# Tuning a minibinder against a RelE/ParE family toxin

The target, a type II toxin-antitoxin system RelE/ParE family toxin from Paraburkholderia: MTIVSFACRDTAALFAGRRIPRFVAIEAAAMRKLQQVHAAVTLSFLRVQGRRLEPSNGDLAGSYSIRINGQWRICFDFANGEASQVRIIDYH

The starting binder, 94 residues long: SPLLQIKGLLTMFYDLMMDEGDKKAAKRAYKMLKKFLKKYVPKKDAKEIIKALKKILKSDDKKEIKKIFKELAKTTKDNKDKAIAKILEGIVNQ

The predicted pose of the binder on its target:
């Protein structure tokens, strides 16, 4: 049900409470969204946000993103109540 | 953990109301919050929290919404589980 791995060292450090220069402008919003991902027991928990949660444009089911704002997203894989490969990406 | 799930839903509900202005999504979060609160939180506290969230859903005034959250944090702290009160304070003070 929790975040079990990160694909991005900066995202992991931000979640651990460190200030990350490239994320400074979105620090509070990114932390709030990461906490929501961390709290998710099921994918339906996150689908409450509607279109803000989207399947990634990957070939395989199980990859998702959540909008932080118009520019930034959190990407992750979700299976068996666990979020993995979590990373913040610039998406414009 | 139920407390972590309640924290995530409260944070999501607040963001949907305050940052995004999306009452439809906030209502979905409210429905899920109501289930978790009734199951895991003492009945008196759960009723107070649910009542406040319902009042927030009906409001179009962000100052009023923030005030209701602040008042709920105070009331919950007085009655009860300091963990939920701490969550509410954290949300409002961001």
């Amino acid at each position: 049900m929790t975040i079990v791995s990160f694909a991005c060292r900066d995202t992991a450090a931000l979640f651990a409470g460190r200030r990350i220069p490239r994320f400074v402008a979105i620090e509070a919003a990114a932390m709030r969204k990461l906490q929501q991902v961390h709290a998710a027991v099921t994918l339906s928990f996150l689908r409450v946000q509607g279109r803000r949660l989207e399947p990634s444009n990957g070939d395989l089911a199980g990859s998702y993103s959540i909008r932080i704002n118009g520019q930034w997203r959190i990407c992750f894989d979700f299976a068996n109540g666990e979020a993995s490969q979590v990373r913040i990406i610039d998406y414009h | 953990s139920p407390l972590l799930q309640i924290k995530g839903l409260l944070t999501m509900f607040y963001d949907l109301m305050m940052d995004e202005g999306d009452k439809k999504a906030a209502k979905r979060a409210y429905k899920m919050l109501k289930k978790f609160l009734k199951k895991y939180v003492p009945k008196k506290d759960a009723k107070e929290i649910i009542k406040a969230l319902k009042k927030i859903l009906k409001s179009d005034d962000k100052k009023e919404i923030k005030k209701i959250f602040k008042e709920l944090a105070k009331t919950t702290k007085d009655n009860k589980d300091k963990a939920i009160a701490k969550i509410l304070e954290g949300i409002v003070n961001q």

The site is mostly helical. The target offers nonpolar surface at Ala39, Val41, Phe45 and Val48, polar groups at Gln35, Gln36 and Gln49, and positive charge at Arg32, Lys33, Arg52 and Arg67. The binder meets it chiefly through its first helix. All structures and outcomes here are computed predictions, not measurements.

Each variant is compared with the current lead, the best design so far. Mutated residues always belong to the binder.

## 1. What does Glu20 to Thr do?

Glu20, in the first helix, forms salt bridges with the target's Arg52 and Arg67.

Prediction: The variant is inferior by the score, with no reliable pose. Threonine is short and neutral, so it probably gives up both bridges and offers nothing in exchange.

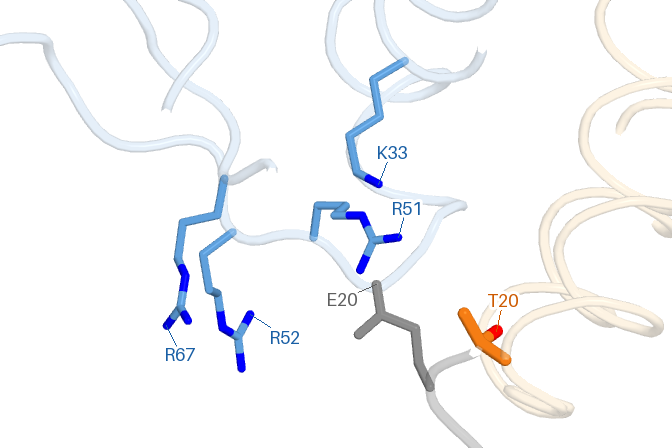
Glu20 to Thr near target Lys33, Arg52 and Arg67, with the old side chain gray, the new one orange and target residues blue. The close-ups each come from a single predicted structure, whose polar contacts are dashed; a bond that most other predictions lack is treated as absent in the text.

## 2. How does Lys7 to Leu fare?

Lys7, also in the first helix, only grazes the target's Gln35.

Prediction: The effect is positive, and this becomes the current lead. Leucine makes the same faint contact. Elsewhere, binder Gln94 gains packing against target Ala28, while binder Met32 loses touch with target Phe45. These shifts do not clearly explain the gain.

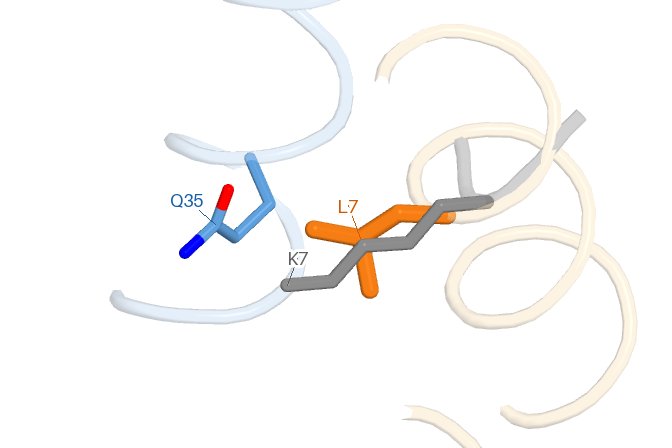
Lys7 to Leu beside target Gln35.

## 3. What follows from Leu9 to Asp?

Leu9 rests against the aromatic ring of the target's Phe45.

Prediction: The effect is strongly negative, and the binder cannot be placed with confidence. A carboxylate next to that ring would likely shed water without finding a partner.

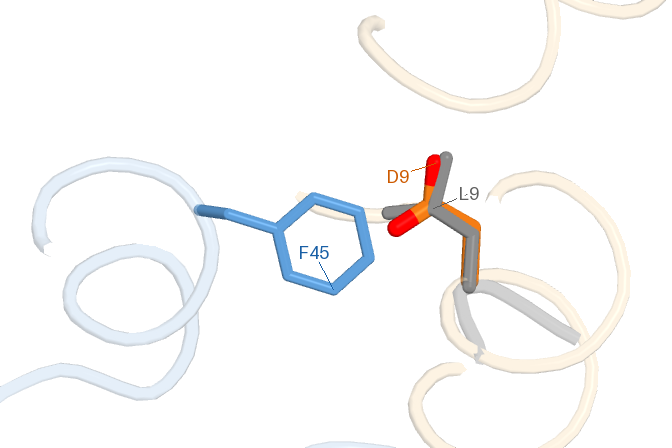
Leu9 to Asp beside target Phe45, with the variant overlaid on the earlier design's pose.

## 4. What about Gly8 to Asn?

Gly8 lies on the first helix, lightly brushing the target's Gln35, Gln36, Ala39 and Phe45.

Prediction: By the score, the variant is far inferior, and no dependable pose emerges. Having no side chain, glycine probably lets the helix approach more closely than asparagine can.

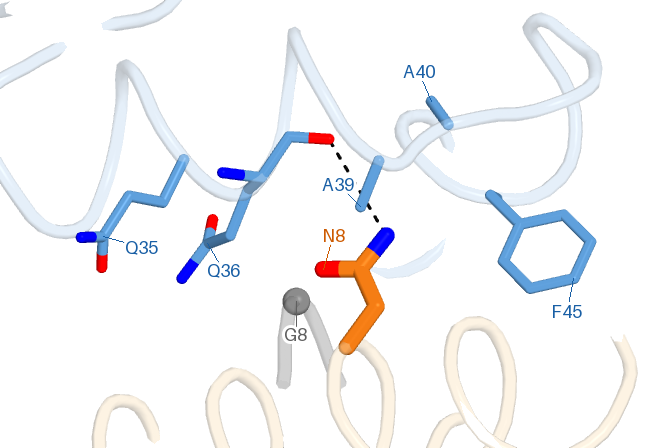
Gly8 to Asn among target Gln35, Gln36, Ala39 and Phe45.

## 5. How do Gln5 to Ala and Leu16 to Val fare together?

Gln5 lies against the target's Val41 and Phe45. Further along the helix, Leu16 contacts the target's Gln49 and Arg52.

Prediction: The pair has a large negative effect and leaves the pose uncertain. Both mutations shorten a contacting side chain, but this variant cannot separate their costs.

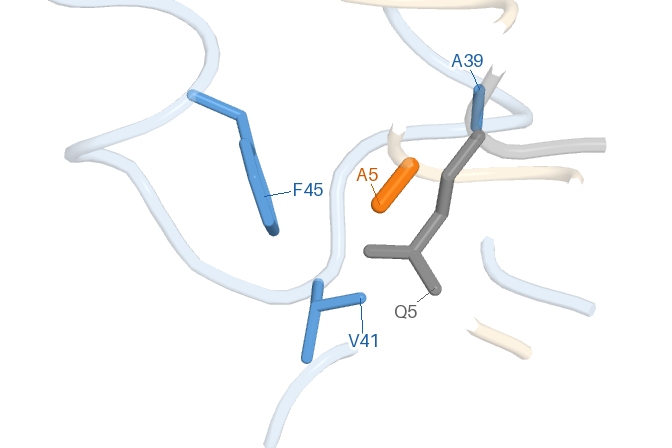
Gln5 to Ala near target Ala39, Val41 and Phe45.

## 6. What do Met12 to Ile and Glu20 to Arg do?

Met12 nestles among the target's Gln36, Phe45, Val48 and Gln49, while Glu20 pairs with the target's Arg52 and Arg67.

Prediction: The variant is far inferior and lacks a convincing pose. Branched isoleucine may not fit where flexible methionine does, and Arg20 would bring positive charge toward other arginines. Either could be responsible.

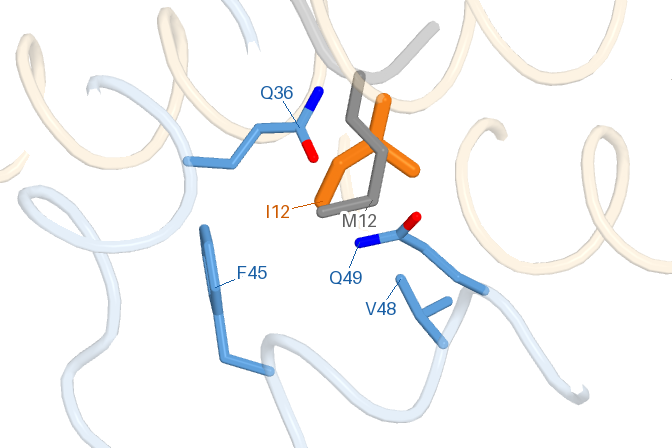
Met12 to Ile among target Gln36, Phe45, Val48 and Gln49.

## 7. What happens with Glu20 to Tyr?

An aromatic ring replaces the acid that bridges the target's Arg52 and Arg67.

Prediction: The effect is about neutral, and the current lead keeps Glu20. On the target, tyrosine leans against Arg52 and hydrogen-bonds to Lys33 and the backbone of Arg67. These contacts, probably beyond threonine's reach, seem to offset the lost bridges.

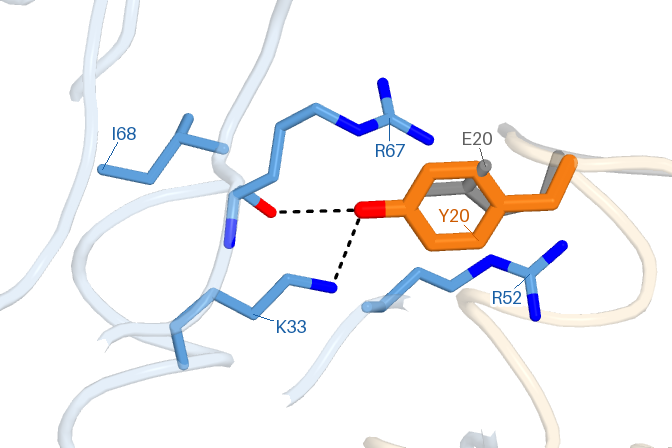
Glu20 to Tyr with target Lys33, Arg52, Arg67 and Ile68.

## 8. How does Gly8 to Met compare?

This puts a flexible, nonpolar side chain where glycine skims the target's Gln35, Gln36, Ala39 and Phe45.

Prediction: Methionine is inferior by the score, with no trustworthy pose. It costs less than asparagine, perhaps because it can bend aside, but both results suggest a cramped spot.

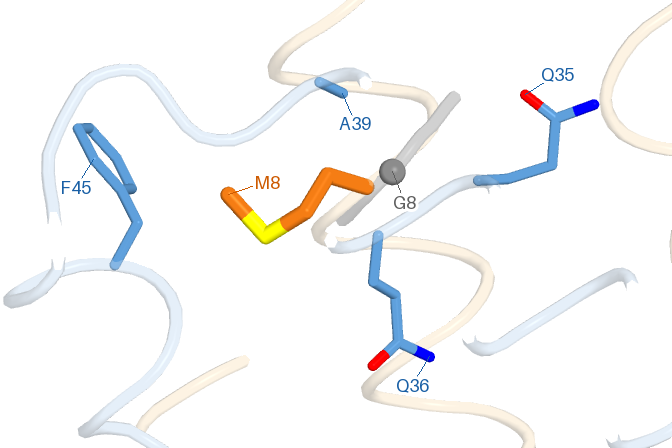
Gly8 to Met among target Gln35, Gln36, Ala39 and Phe45.

## 9. What does Asp15 to Ala do?

In the current lead, Asp15 forms salt bridges with the target's Arg32 and Lys33 and a hydrogen bond with its Gln36.

Prediction: The effect is strongly negative, and the pose becomes uncertain. Alanine can make none of these bonds, which suggests that they help anchor the helix.

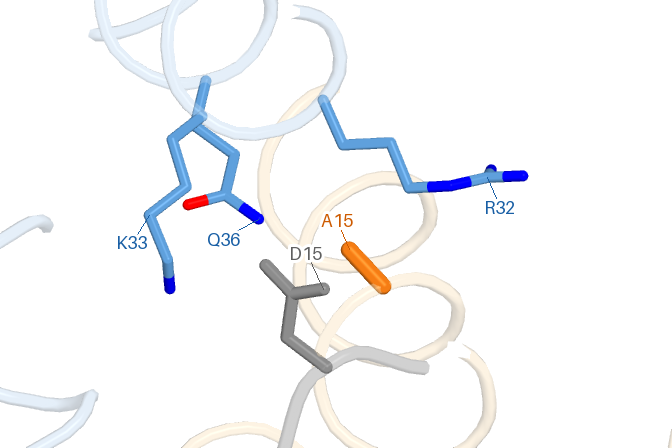
Asp15 to Ala facing target Arg32, Lys33 and Gln36.

## 10. What about Glu20 to Asp?

The acid facing the target's Arg52 and Arg67 becomes one carbon shorter.

Prediction: Aspartate is superior by the score and enters the current lead. It keeps both salt bridges and the packing against Arg52. A shorter side chain may sacrifice less freedom on binding, though the contacts themselves show no difference.

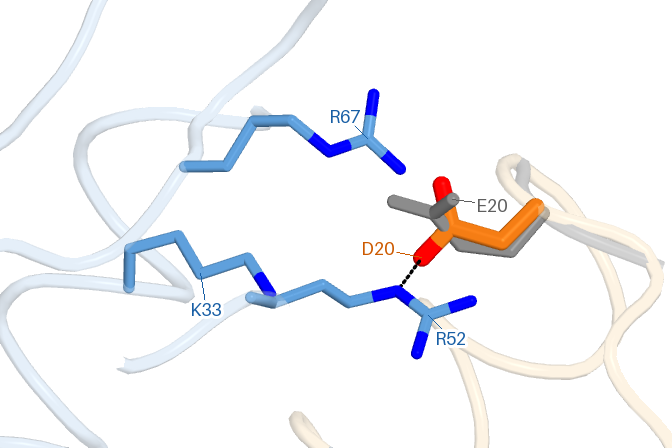
Glu20 to Asp near target Lys33, Arg52 and Arg67.

## 11. How do Leu4 to Thr and Arg28 to Val fare?

Leu4 covers the target's His38 and Ala39. The binder's Arg28, in the second helix, touches target Val48 and hydrogen-bonds to its backbone.

Prediction: Together they are far inferior, yielding no reliable pose. Threonine offers less nonpolar surface and valine's side chain cannot hydrogen-bond, so either loss may matter.

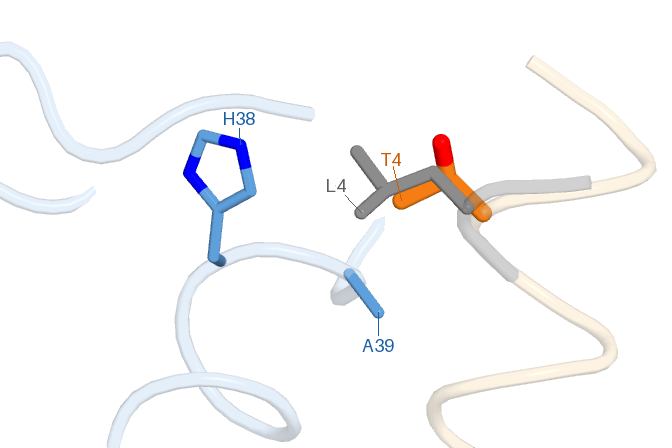
Leu4 to Thr beside target His38 and Ala39.

## 12. What does Leu16 to Val do alone?

Leu16 sits against the target's Gln49 and Arg52, and this time Gln5 is unchanged.

Prediction: The effect is large and negative, again without a dependable pose. Valine is shorter and less comfortable in a helix, and either trait could loosen the contact. This mutation may suffice to explain variant 5, leaving the cost of Ala5 unknown.

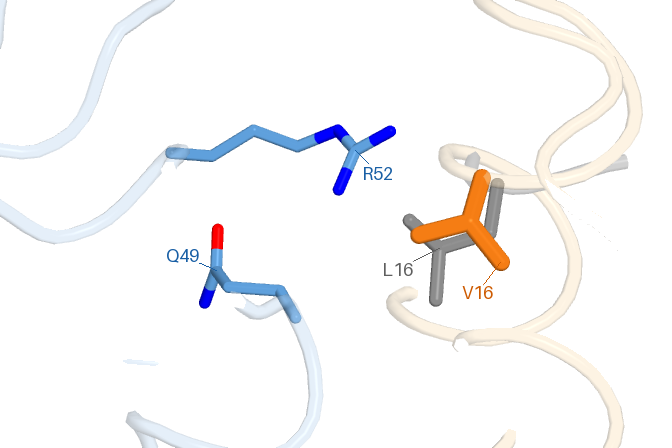
Leu16 to Val beside target Gln49 and Arg52.

## 13. What follows from Thr11 to Leu with Ile91 to Leu?

Thr11 contacts the target's Arg32. Ile91, in the fifth helix, has no consistent contact with the target.

Prediction: The pair is superior by the score, and both mutations join the current lead. Leu11 reaches target Gln35 as well as Arg32, while Leu91 just brushes Arg32. Broader packing and leucine's preference for helices may help, but neither mutation can be credited alone.

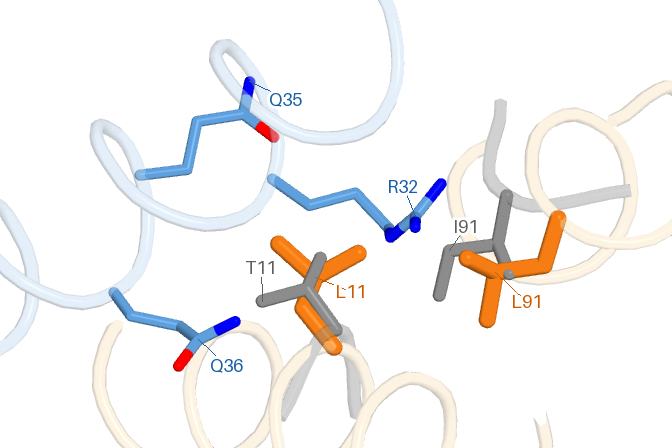
Thr11 to Leu and Ile91 to Leu around target Arg32, Gln35 and Gln36.

## 14. What do Gln5 to Tyr and Ala25 to Thr do?

Gln5 touches the target's Val41 and Phase-neighbouring Phe45. Ala25, in the second helix, grazes the target's Val48, Gln49 and Arg52.

Prediction: Their effect is strongly negative. Tyr5 keeps glutamine's partners and Thr25 presses on target Gln49, but binder Leu4 loses target His38 and binder Leu16 loses target Gln49. Added bulk at either position may displace the first helix.

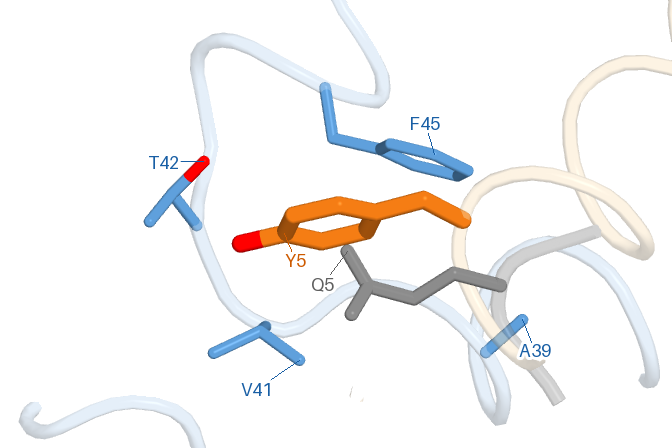
Gln5 to Tyr near target Val41, Thr42 and Phe45.

## 15. How does Leu16 to Val fare in the current lead?

Leu16 still contacts the target's Gln49 and Arg52, now in a binder carrying Leu11 and Leu91.

Prediction: Valine is again far inferior. This time there is a pose, in which it loses Gln49 and scarcely reaches Arg52. Binder Asp22 also stops packing against Arg52, and binder Gln94 loses its hydrogen bond to target Arg32. Leucine's reach appears to matter.

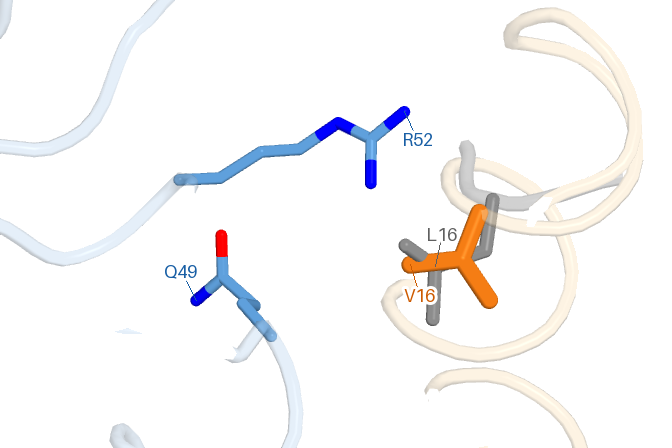
Leu16 to Val with target Gln49 and Arg52.

## 16. What happens with Leu7 to Lys?

This restores the starting residue where leucine now makes no lasting target contact.

Prediction: The score is essentially unchanged, so Leu7 stays. Lysine grazes target Gln35 as before. Leucine's earlier advantage seems to depend on the rest of the design.

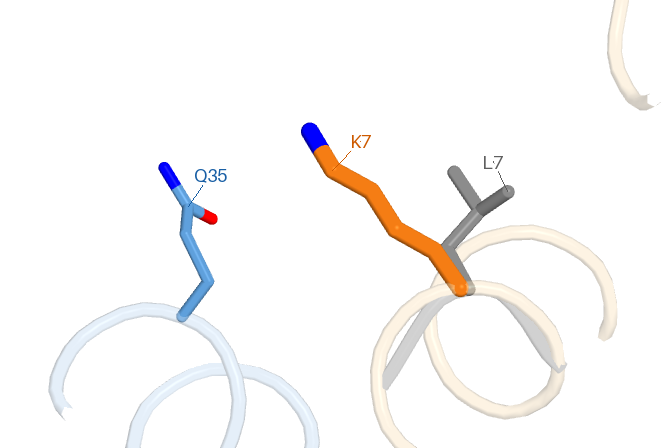
Leu7 to Lys beside target Gln35.

## 17. What about Lys66 to Met?

Lys66 lies in the fourth helix and has no regular contact with the target.

Prediction: The effect is positive, and Met66 is carried forward. Methionine makes no steady target contact either, so the interface does not explain the result. An effect on the binder's own fold is possible.

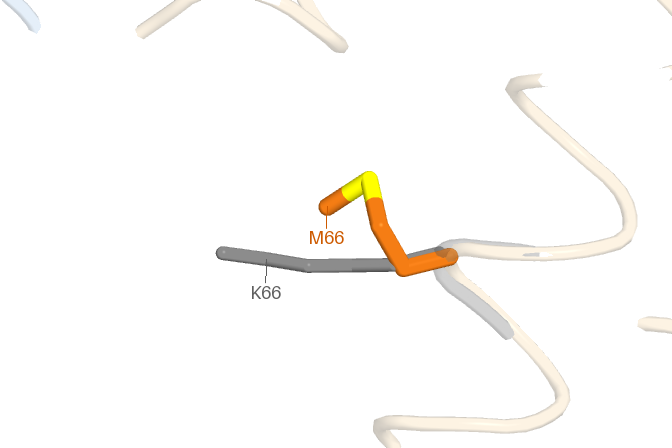
Lys66 to Met, with no target residue close enough to be drawn.

## 18. How do Asp19 to Glu and Met32 to Leu fare?

Asp19 forms a salt bridge with the target's Arg32. The binder's Met32, in the second helix, rests on target Val48.

Prediction: The variant is superior by the score and becomes the current lead. Glu19 keeps the bridge, Leu32 only skims Val48, and binder Asp15 gains packing against target Lys33. The charged patch may settle more snugly, though neither mutation is tested separately.

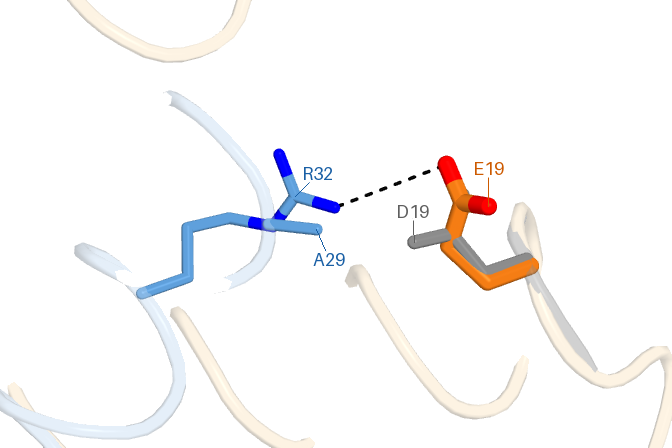
Asp19 to Glu near target Ala29 and Arg32.

## What this target wants

The best design overall is variant 18: SPLLQILGLLLMFYDLMMEDGDKKAAKRAYKLLKKFLKKYVPKKDAKEIIKALKKILKSDDKKEIMKIFKELAKTTKDNKDKAIAKILEGLVNQ

It carries Leu7, Leu11, Glu19, Asp20, Leu32, Met66 and Leu91. By the score it is far superior to the start, and its predicted interface is confident.

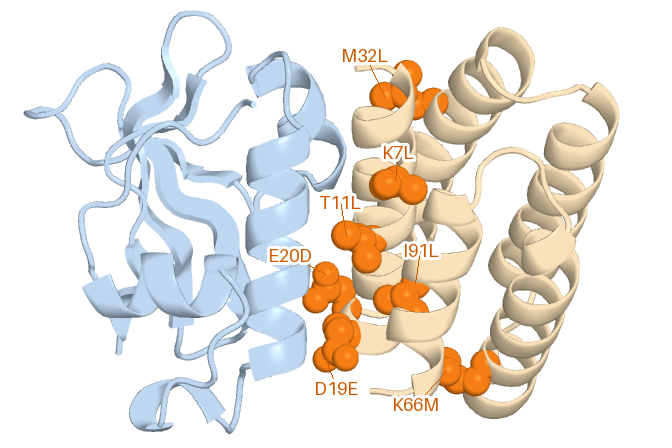
The final complex, with the target pale blue, the binder pale orange and side chains that differ from the start as orange spheres.

The predictions favor a first helix with a largely nonpolar stretch followed by an acidic one. Binder Leu9 and Met12 cover target Phe45, with Leu4 and Gln5 packing nearby and Gly8 apparently allowing a close approach. Leu11 lies across target Arg32, Gln35 and Gln36, and Leu16 reaches target Gln49 and Arg52.

Acids suit the target's basic patch: binder Asp15 pairs with Arg32 and Lys33, Glu19 with Arg32, Asp20 with Arg52 and Arg67, and Asp22 with Arg52. Position 20 also tolerates tyrosine, which finds other contacts. Binder Arg28 adds a hydrogen bond to the backbone of target Val48.

The predictions argue against adding a side chain at binder position 8, placing an acid at 9, removing the acid at 15, shortening Leu16 or putting threonine at 20. Mutations at 4, 5, 12, 25 and 28 lose only in combination, so the case for keeping each of those residues is less certain.